The target is a histidine triad (HIT) family protein from Bacillota.

Target sequence: MDCIFCKLANGEIATDMVYEDENVAAFRDMNPVTPVHILVVPKKHYESLEAIPFEEMDIVSDIHKAIRKIAKQEGFAEDGYRVINNCGEHGGQEVLHIHYHLLAGKPLTKLVTD

Starting nanobody, numbered sequentially along its chain: EVQLVESGGRLVRTGGSLRLSCAASGFTIRGYAIGWFRQAPGKEREVVAAILVLFGLTWHADFVKGRFTISRDNAKNTVYLQMNSLKPEDTAVYYCAAHDTRDPDFEFKYWGQGTQVTVSS

Backbone model:
């Protein structure tokens, strides 16, 4: 079975997307840590940020463009938000398909938790 | 010891409903993708539905879309498959399986013993 994020991102599944374009998909985290918690992923499989070939790094720009569109659409662009990419074990990456956490809807304080 | 135990399989009439359970022990399902698979006699095993438990994201195969729903109960460390509008072609042994999401192989390495679902005409 292929990577679950790849299947979700490419529309092979009945899960509703928050955002979709040619290269990027986004879904609500169903165990949110903030009032808005959205997962933003590329449709192409890369295990992590470090796995993206330099010549393909335009996908990171596409992800950030999607984040800005989502923030405007959802109404938190002016109040602000946090974008997190966890890369590798020490970065706390728990799923080996690159994903960005988009967190919003309340003030965020600590940069890192214990 | 990692274990998955399916239950709930039985004989049901066409159009009926059935709920399968997959109880996990030896690990917490939070760090796993859990999938339901099925295998009918003489057919290859096929994935039916899956859940990425950490984020609560679900996937369903097209042939069950709208009829089957995967869900979980983290407190009971259990994943469910609700099966509605059952058809004779849904007759199969149903398995649950687990994939550690930190494993770079996309292989479901842990499997239950299976539970038989039979849908009569």
């Amino acid at each position: 079975m292929d990577c679950i994020f790849c299947k979700l991102a490419n529309g092979e599944i009945a899960t509703d997307m928050v955002y979709e374009d040619e290269n990027v998909a986004a879904f609500r985290d169903m165990n949110p840590v903030t009032p808005v918690h959205i997962l933003v992923v590329p449709k192409k499989h890369y295990e992590s940020l470090e796995a993206i070939p330099f010549e393909e790094m335009d996908i990171v720009s596409d992800i950030h463009k999607a984040i800005r569109k989502i923030a405007k659409q959802e109404g938190f662009a002016e109040d602000g938000y946090r974008v997190i990419n966890n890369c590798g074990e020490h970065g706390g990456q728990e799923v080996l398909h690159i994903h960005y956490h988009l967190l919003a809807g309340k003030p965020l304080t600590k940069l890192v938790t214990d | 010891e990692v274990q998955l135990v399916e239950s709930g399989g039985r004989l049901v009439r066409t159009g009926g409903s059935l709920r399968l359970s997959c109880a996990a022990s030896g690990f917490t399902i939070r760090g796993y993708a859990i999938g339901w698979f099925r295998q009918a006699p003489g057919k290859e095993r096929e994935v039916v539905a899956a859940i990425l438990v950490l984020f609560g994201l679900t996937w369903h195969a097209d042939f069950v879309k709208g009829r089957f729903t995967i869900s979980r109960d983290n407190a009971k460390n259990t994943v469910y498959l609700q099966m509605n509008s059952l058809k004779p072609e849904d007759t199969a042994v149903y398995y649950c399986a687990a994939h550690d999401t930190r494993d770079p192989d996309f292989e479901f390495k842990y499997w239950g013993q299976g539970t038989q679902v039979t849908v009569s005409s």

All structures and outcomes here are computational predictions, and none was confirmed by experiment.

## Round 1: P104V

In the binder's CDR3, Pro104 rested against target Leu96. Changing it to valine was predicted to be neutral, and the starting design stayed in place. Val104 lay against target Met1 instead, while binder Phe106 gained a backbone hydrogen bond to target Asp2. Some CDR2 packing was lost, so gains and losses may have cancelled.

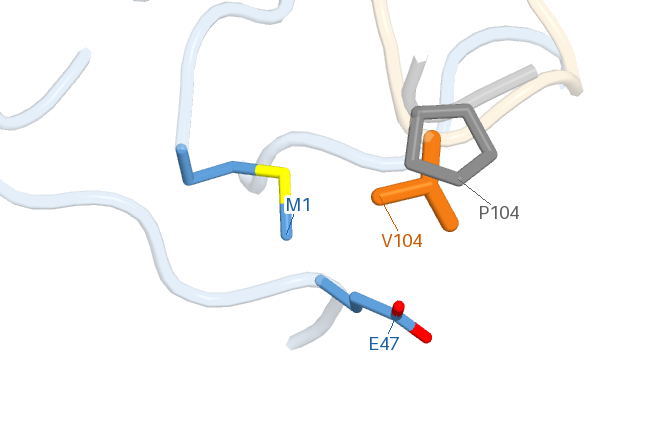
P104V near target Met1 and Glu47, with the old binder overlaid on the new pose (old side chain gray, new orange, target blue). Only one of the repeated predictions is pictured each time, with dashes for its possible hydrogen bonds; the text goes by what most predictions agree on, which may be fewer bonds.

## Round 2: L52V and R102N

These edits shortened CDR2's Leu52, which contacted target Ile4, Phe5 and Val95, and CDR3's Arg102, which leaned on target Glu94. The pair came out far behind in the prediction, with no reliable placement on the target. Lost hydrophobic reach or lost positive charge could be responsible.

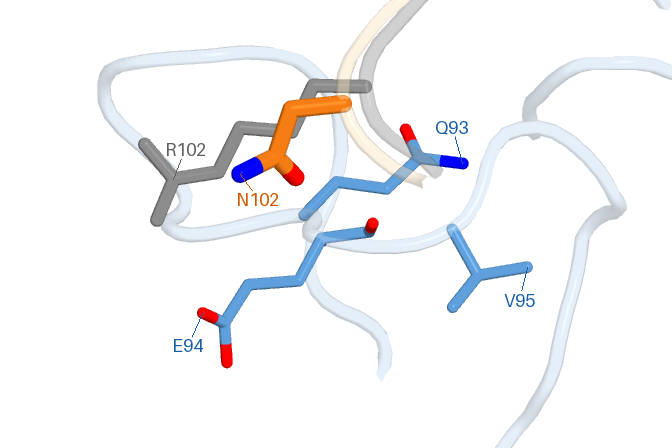
R102N overlaid on the earlier pose, near target Gln93, Glu94 and Val95.

## Round 3: T101P

Proline replaced CDR3's Thr101, which hydrogen-bonded to the target's Glu94 backbone and touched Val95. This was predicted to impair binding severely, and the pose became uncertain. Proline cannot donate a hydrogen bond and restricts the backbone, so it may have distorted the loop.

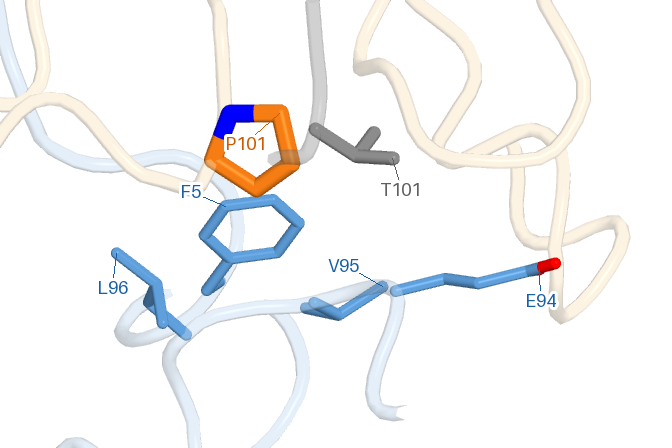
T101P with target Phe5, Glu94, Val95 and Leu96.

## Round 4: G56Y

Gly56 in CDR2, which only grazed target Met30 and Asn31, became tyrosine. The variant was predicted to bind more weakly. It had no dependable pose, but the loop may need glycine's flexibility or lack room for a ring.

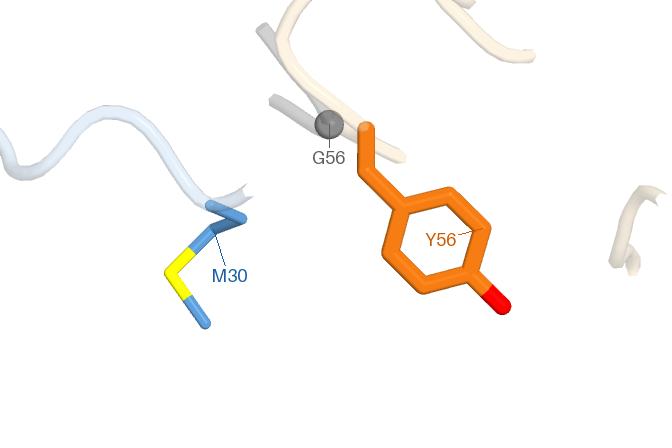
G56Y beside target Met30.

## Round 5: R102Y

Binder Arg102, lying against target Glu94, was changed on its own to tyrosine. The edit was predicted to be deleterious and left the complex poorly defined. A positive charge may suit this acidic neighbour better than a neutral ring does.

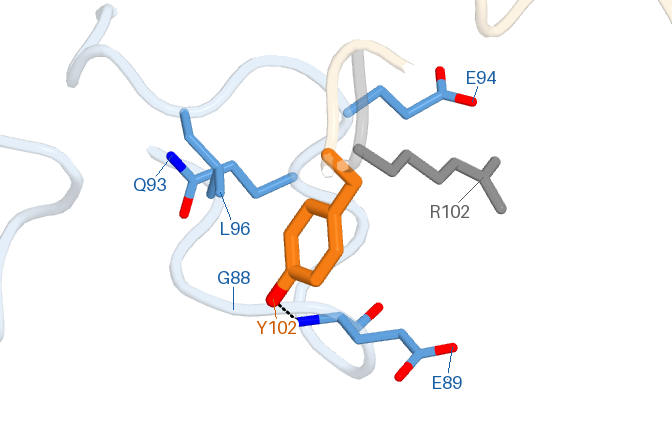
R102Y with target Glu89, Gln93, Glu94 and Leu96.

## Round 6: L54H and F55M

Both edits fell in CDR2. Leu54 touched target Glu94 and hydrogen-bonded through its backbone to Asn31. Phe55 sat among target Phe5, Asp29, Leu39, Val95, His99 and His101, pairing its backbone with that of Met30.

Binding was predicted to be much weaker, and no trustworthy pose emerged. Polar histidine or flexible methionine may have unsettled this closely packed loop, though their effects cannot be separated.

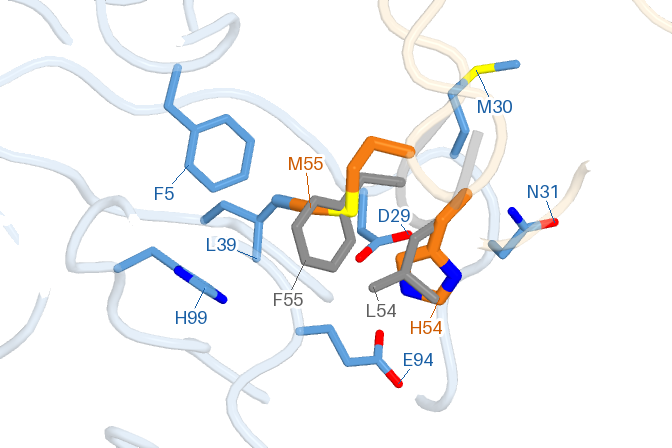
L54H and F55M among target Phe5, Asp29, Met30, Asn31, Leu39 and Glu94.

## Round 7: L57I and P104V

CDR2's Leu57, touching target Phe5 and Leu8, became isoleucine, while binder Pro104, against target Leu96, again became valine. The pair was predicted to improve binding and became the best design so far.

Ile57 kept target Leu8 and traded Phe5 for Phe27, and Val104 met target Met1. Binder Phe55 and Phe106 gained backbone hydrogen bonds to target Asn31 and Asp2, respectively, although Phe55 lost its histidine contacts. Since P104V alone was neutral, the gain probably depended on isoleucine's shape, perhaps in concert with Val104.

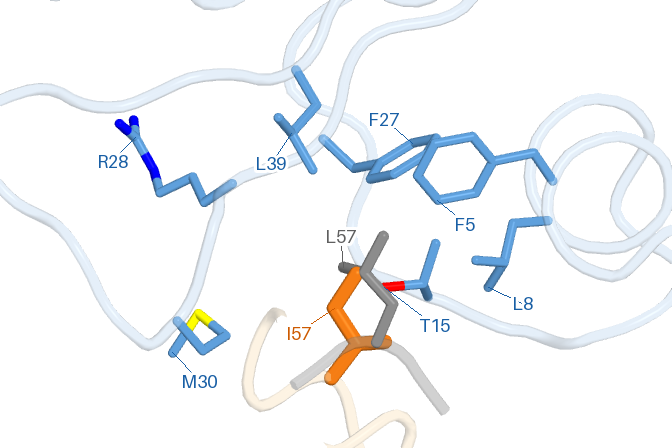
L57I with target Phe5, Leu8, Thr15 and Phe27.

## Round 8: F55T and I57S

Small polar residues replaced binder Phe55, which contacted target Phe5, Asp29, Leu39 and Val95, and binder Ile57, which contacted target Leu8 and Phe27. The prediction put this variant far behind the best design so far and could not place it reliably. Threonine and serine probably covered too little of this largely hydrophobic surface.

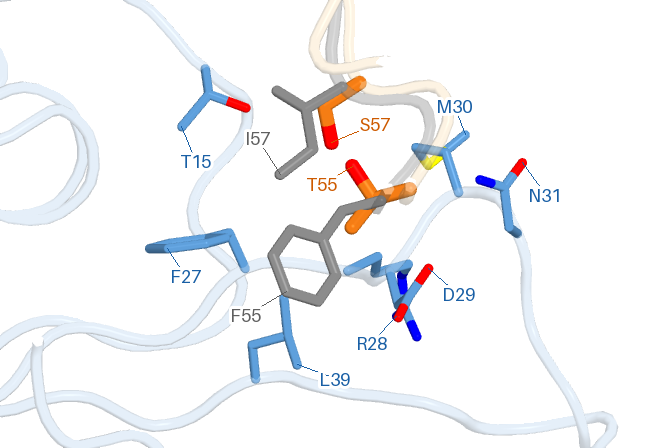
F55T and I57S overlaid on the earlier pose, near target Thr15, Phe27, Asp29 and Leu39.

## Round 9: D105R

This edit reversed the charge of CDR3's Asp105, which only brushed target Met1 and Asp2. It came out ahead in the prediction and was kept. Arg105 hardly touched target Asp2, but neighbouring Val104 gained packing against target Leu96. Relief of repulsion between the aspartates is a plausible reason, even without a salt bridge.

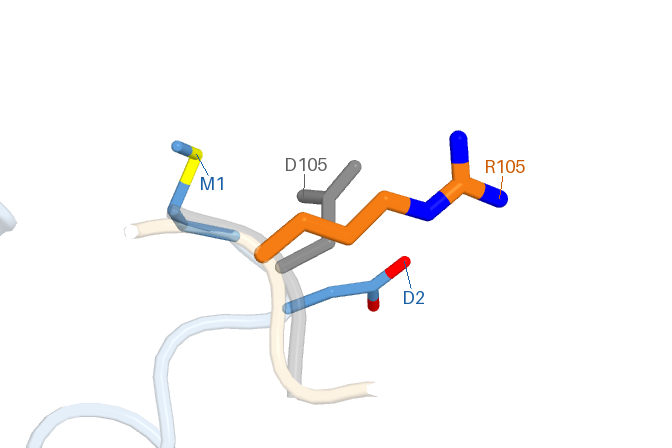
D105R beside target Met1 and Asp2.

## Round 10: R30Y

Tyrosine replaced CDR1's Arg30, which formed a salt bridge with target Glu94. Predicted binding was essentially unchanged, and the edit was not kept. Tyr30 made only glancing contact with that glutamate, suggesting the bridge contributed little.

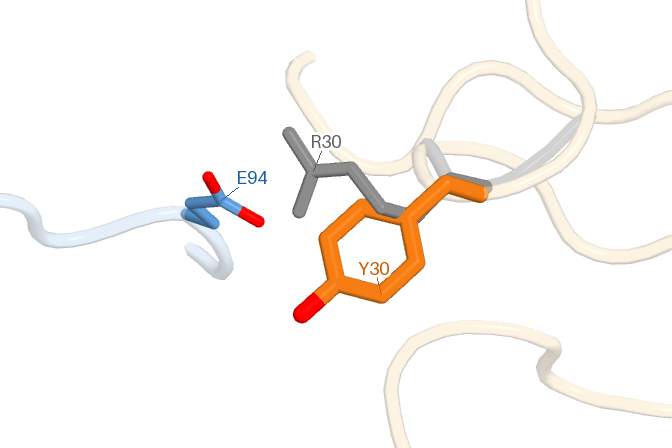
R30Y beside target Glu94.

## Round 11: V104W and R105V

Binder Val104, against target Leu96, became tryptophan, and binder Arg105, skimming target Asp2, became valine. Together they were predicted to be strongly deleterious. Trp104 lay against target Glu47 instead, while Val105 stayed at the fringe of target Asp2. The ring's bulk or the lost charge may have been costly.

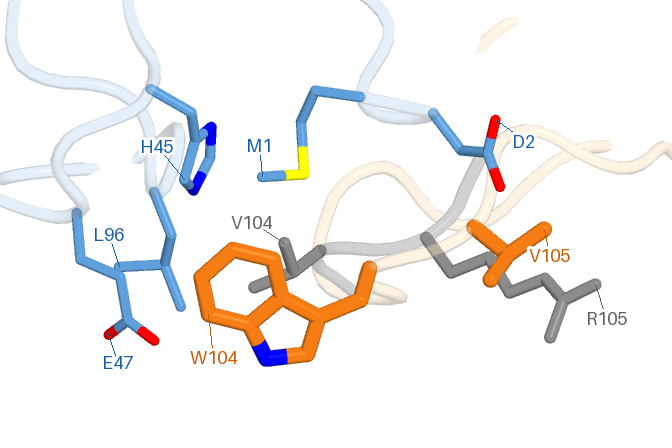
V104W and R105V with target Asp2, His45, Glu47 and Leu96.

## Round 12: T101I

Binder Thr101, by now only lightly touching target Glu94, Val95 and Leu96, became isoleucine. The variant was predicted to bind more tightly and became the best design so far. Ile101 settled against target Glu94 and Val95. Isoleucine branches like threonine but offers more nonpolar surface, which probably improved the fit.

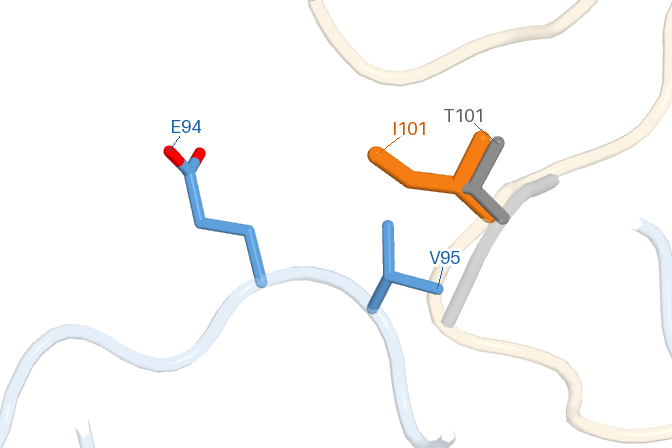
T101I with target Glu94 and Val95.

## Round 13: F55I and R102K

Isoleucine replaced binder Phe55, still among target Phe5, Asp29, Leu39 and Val95. Lysine replaced binder Arg102, now only grazing target Glu94 and Leu96. The pair was predicted to be beneficial, and both edits were carried forward.

Ile55 lost target Val95 but kept the other packing and the backbone hydrogen bond to Met30. Lys102 just brushed target Leu96, and binder Ile57 gained target Thr15. A more compact hydrophobic residue may have let CDR2 settle, though neither edit can be credited alone.

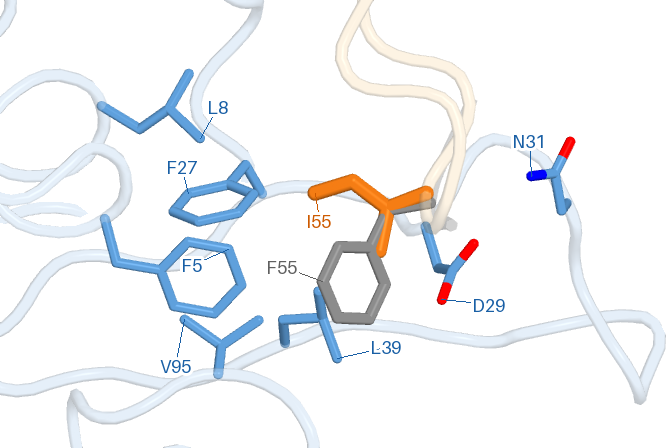
F55I among target Phe5, Asp29, Leu39 and Val95.

## Round 14: L52V and I101W

Binder Leu52, against target Ile4 and Phe5, shrank to valine. Binder Ile101, whose contact with target Glu94 and Val95 had become slight, grew to tryptophan. These edits were predicted to impair binding greatly, leaving no convincing pose. Both variants containing L52V fared badly, hinting that leucine's reach matters, but tryptophan could also have crowded the interface.

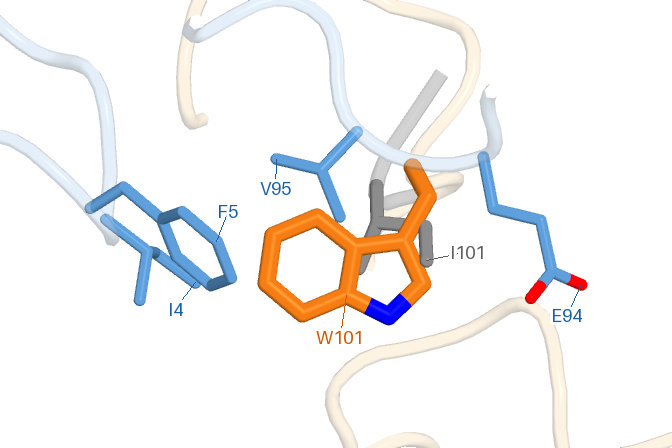
I101W with target Ile4, Phe5, Glu94 and Val95.

## Round 15: I101H and F106E

Histidine replaced binder Ile101, near target Glu94 and Val95. Glutamate replaced binder Phe106, which lay against target Cys3, Ile4 and Lys7 and paired backbones with Asp2. The variant fell far behind in the prediction, its placement unresolved. Exchanging a well-packed ring for a negative charge near an aspartate is a likely cost, although histidine may share the blame.

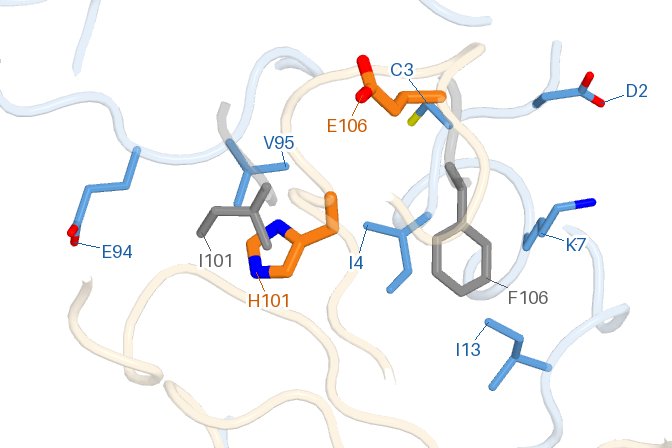
I101H and F106E overlaid on the earlier pose, near target Asp2, Cys3, Ile4, Lys7, Glu94 and Val95.

## Round 16: R30K and R105N

Binder Arg30, salt-bridged to target Glu94, became lysine, and binder Arg105, at the edge of target Asp2, became asparagine. The variant was predicted to bind far more weakly. Yet Lys30 kept the bridge, and Asn105 lightly touched target Met1 and Asp2. The contacts do not explain so large a drop.

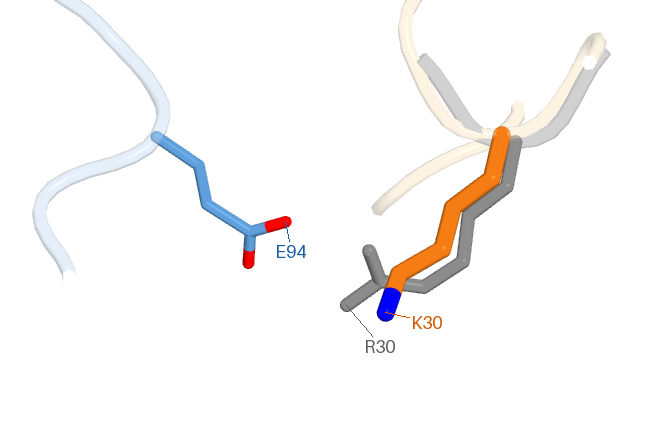
R30K beside target Glu94.

## What the predictions favor

The best design overall came from round 13. It carried F55I, L57I, T101I, R102K, P104V and D105R, had a confidently modelled interface, and was predicted to bind far more tightly than the start.

Final sequence: EVQLVESGGRLVRTGGSLRLSCAASGFTIRGYAIGWFRQAPGKEREVVAAILVLIGITWHADFVKGRFTISRDNAKNTVYLQMNSLKPEDTAVYYCAAHDIKDVRFEFKYWGQGTQVTVSS

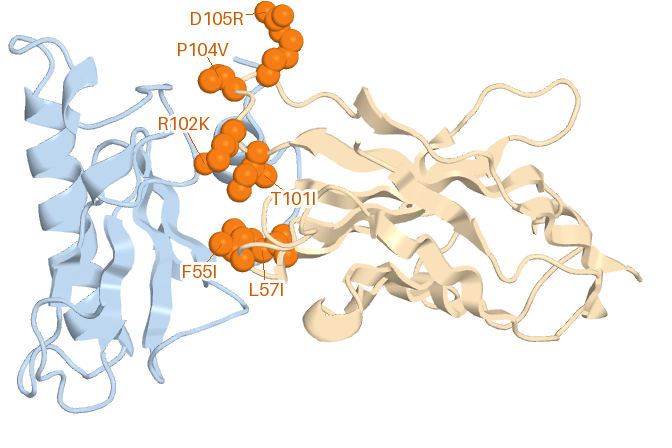
The final complex, with the target pale blue, the binder pale orange and the side chains that differ from the start as orange spheres.

The predictions favor a hydrophobic CDR2: Leu52 on target Ile4 and Phe5, Ile55 on target Phe5, Asp29 and Leu39, Ile57 on target Leu8, Thr15 and Phe27, and Trp59 on target Ile13. Backbone hydrogen bonds from binder residues 53 to 55 tie this loop to target Met30 and Asn31, with framework Arg72 also bonding to that asparagine.

In CDR3, they favor Phe106 against the target's N-terminal segment, modest branched side chains at 101 and 104 near target Val95 and Leu96, and positive charges at 102 and 105, despite little direct contact there. Binder Arg30's salt bridge appeared dispensable.

On the binder, the predictions argue against proline at 101 and tyrosine at 56 or 102. Less certainly, because these edits came in pairs, they disfavor shortening Leu52, small polar residues at 55 and 57, tryptophan at 101 or 104, and an acidic residue at 106.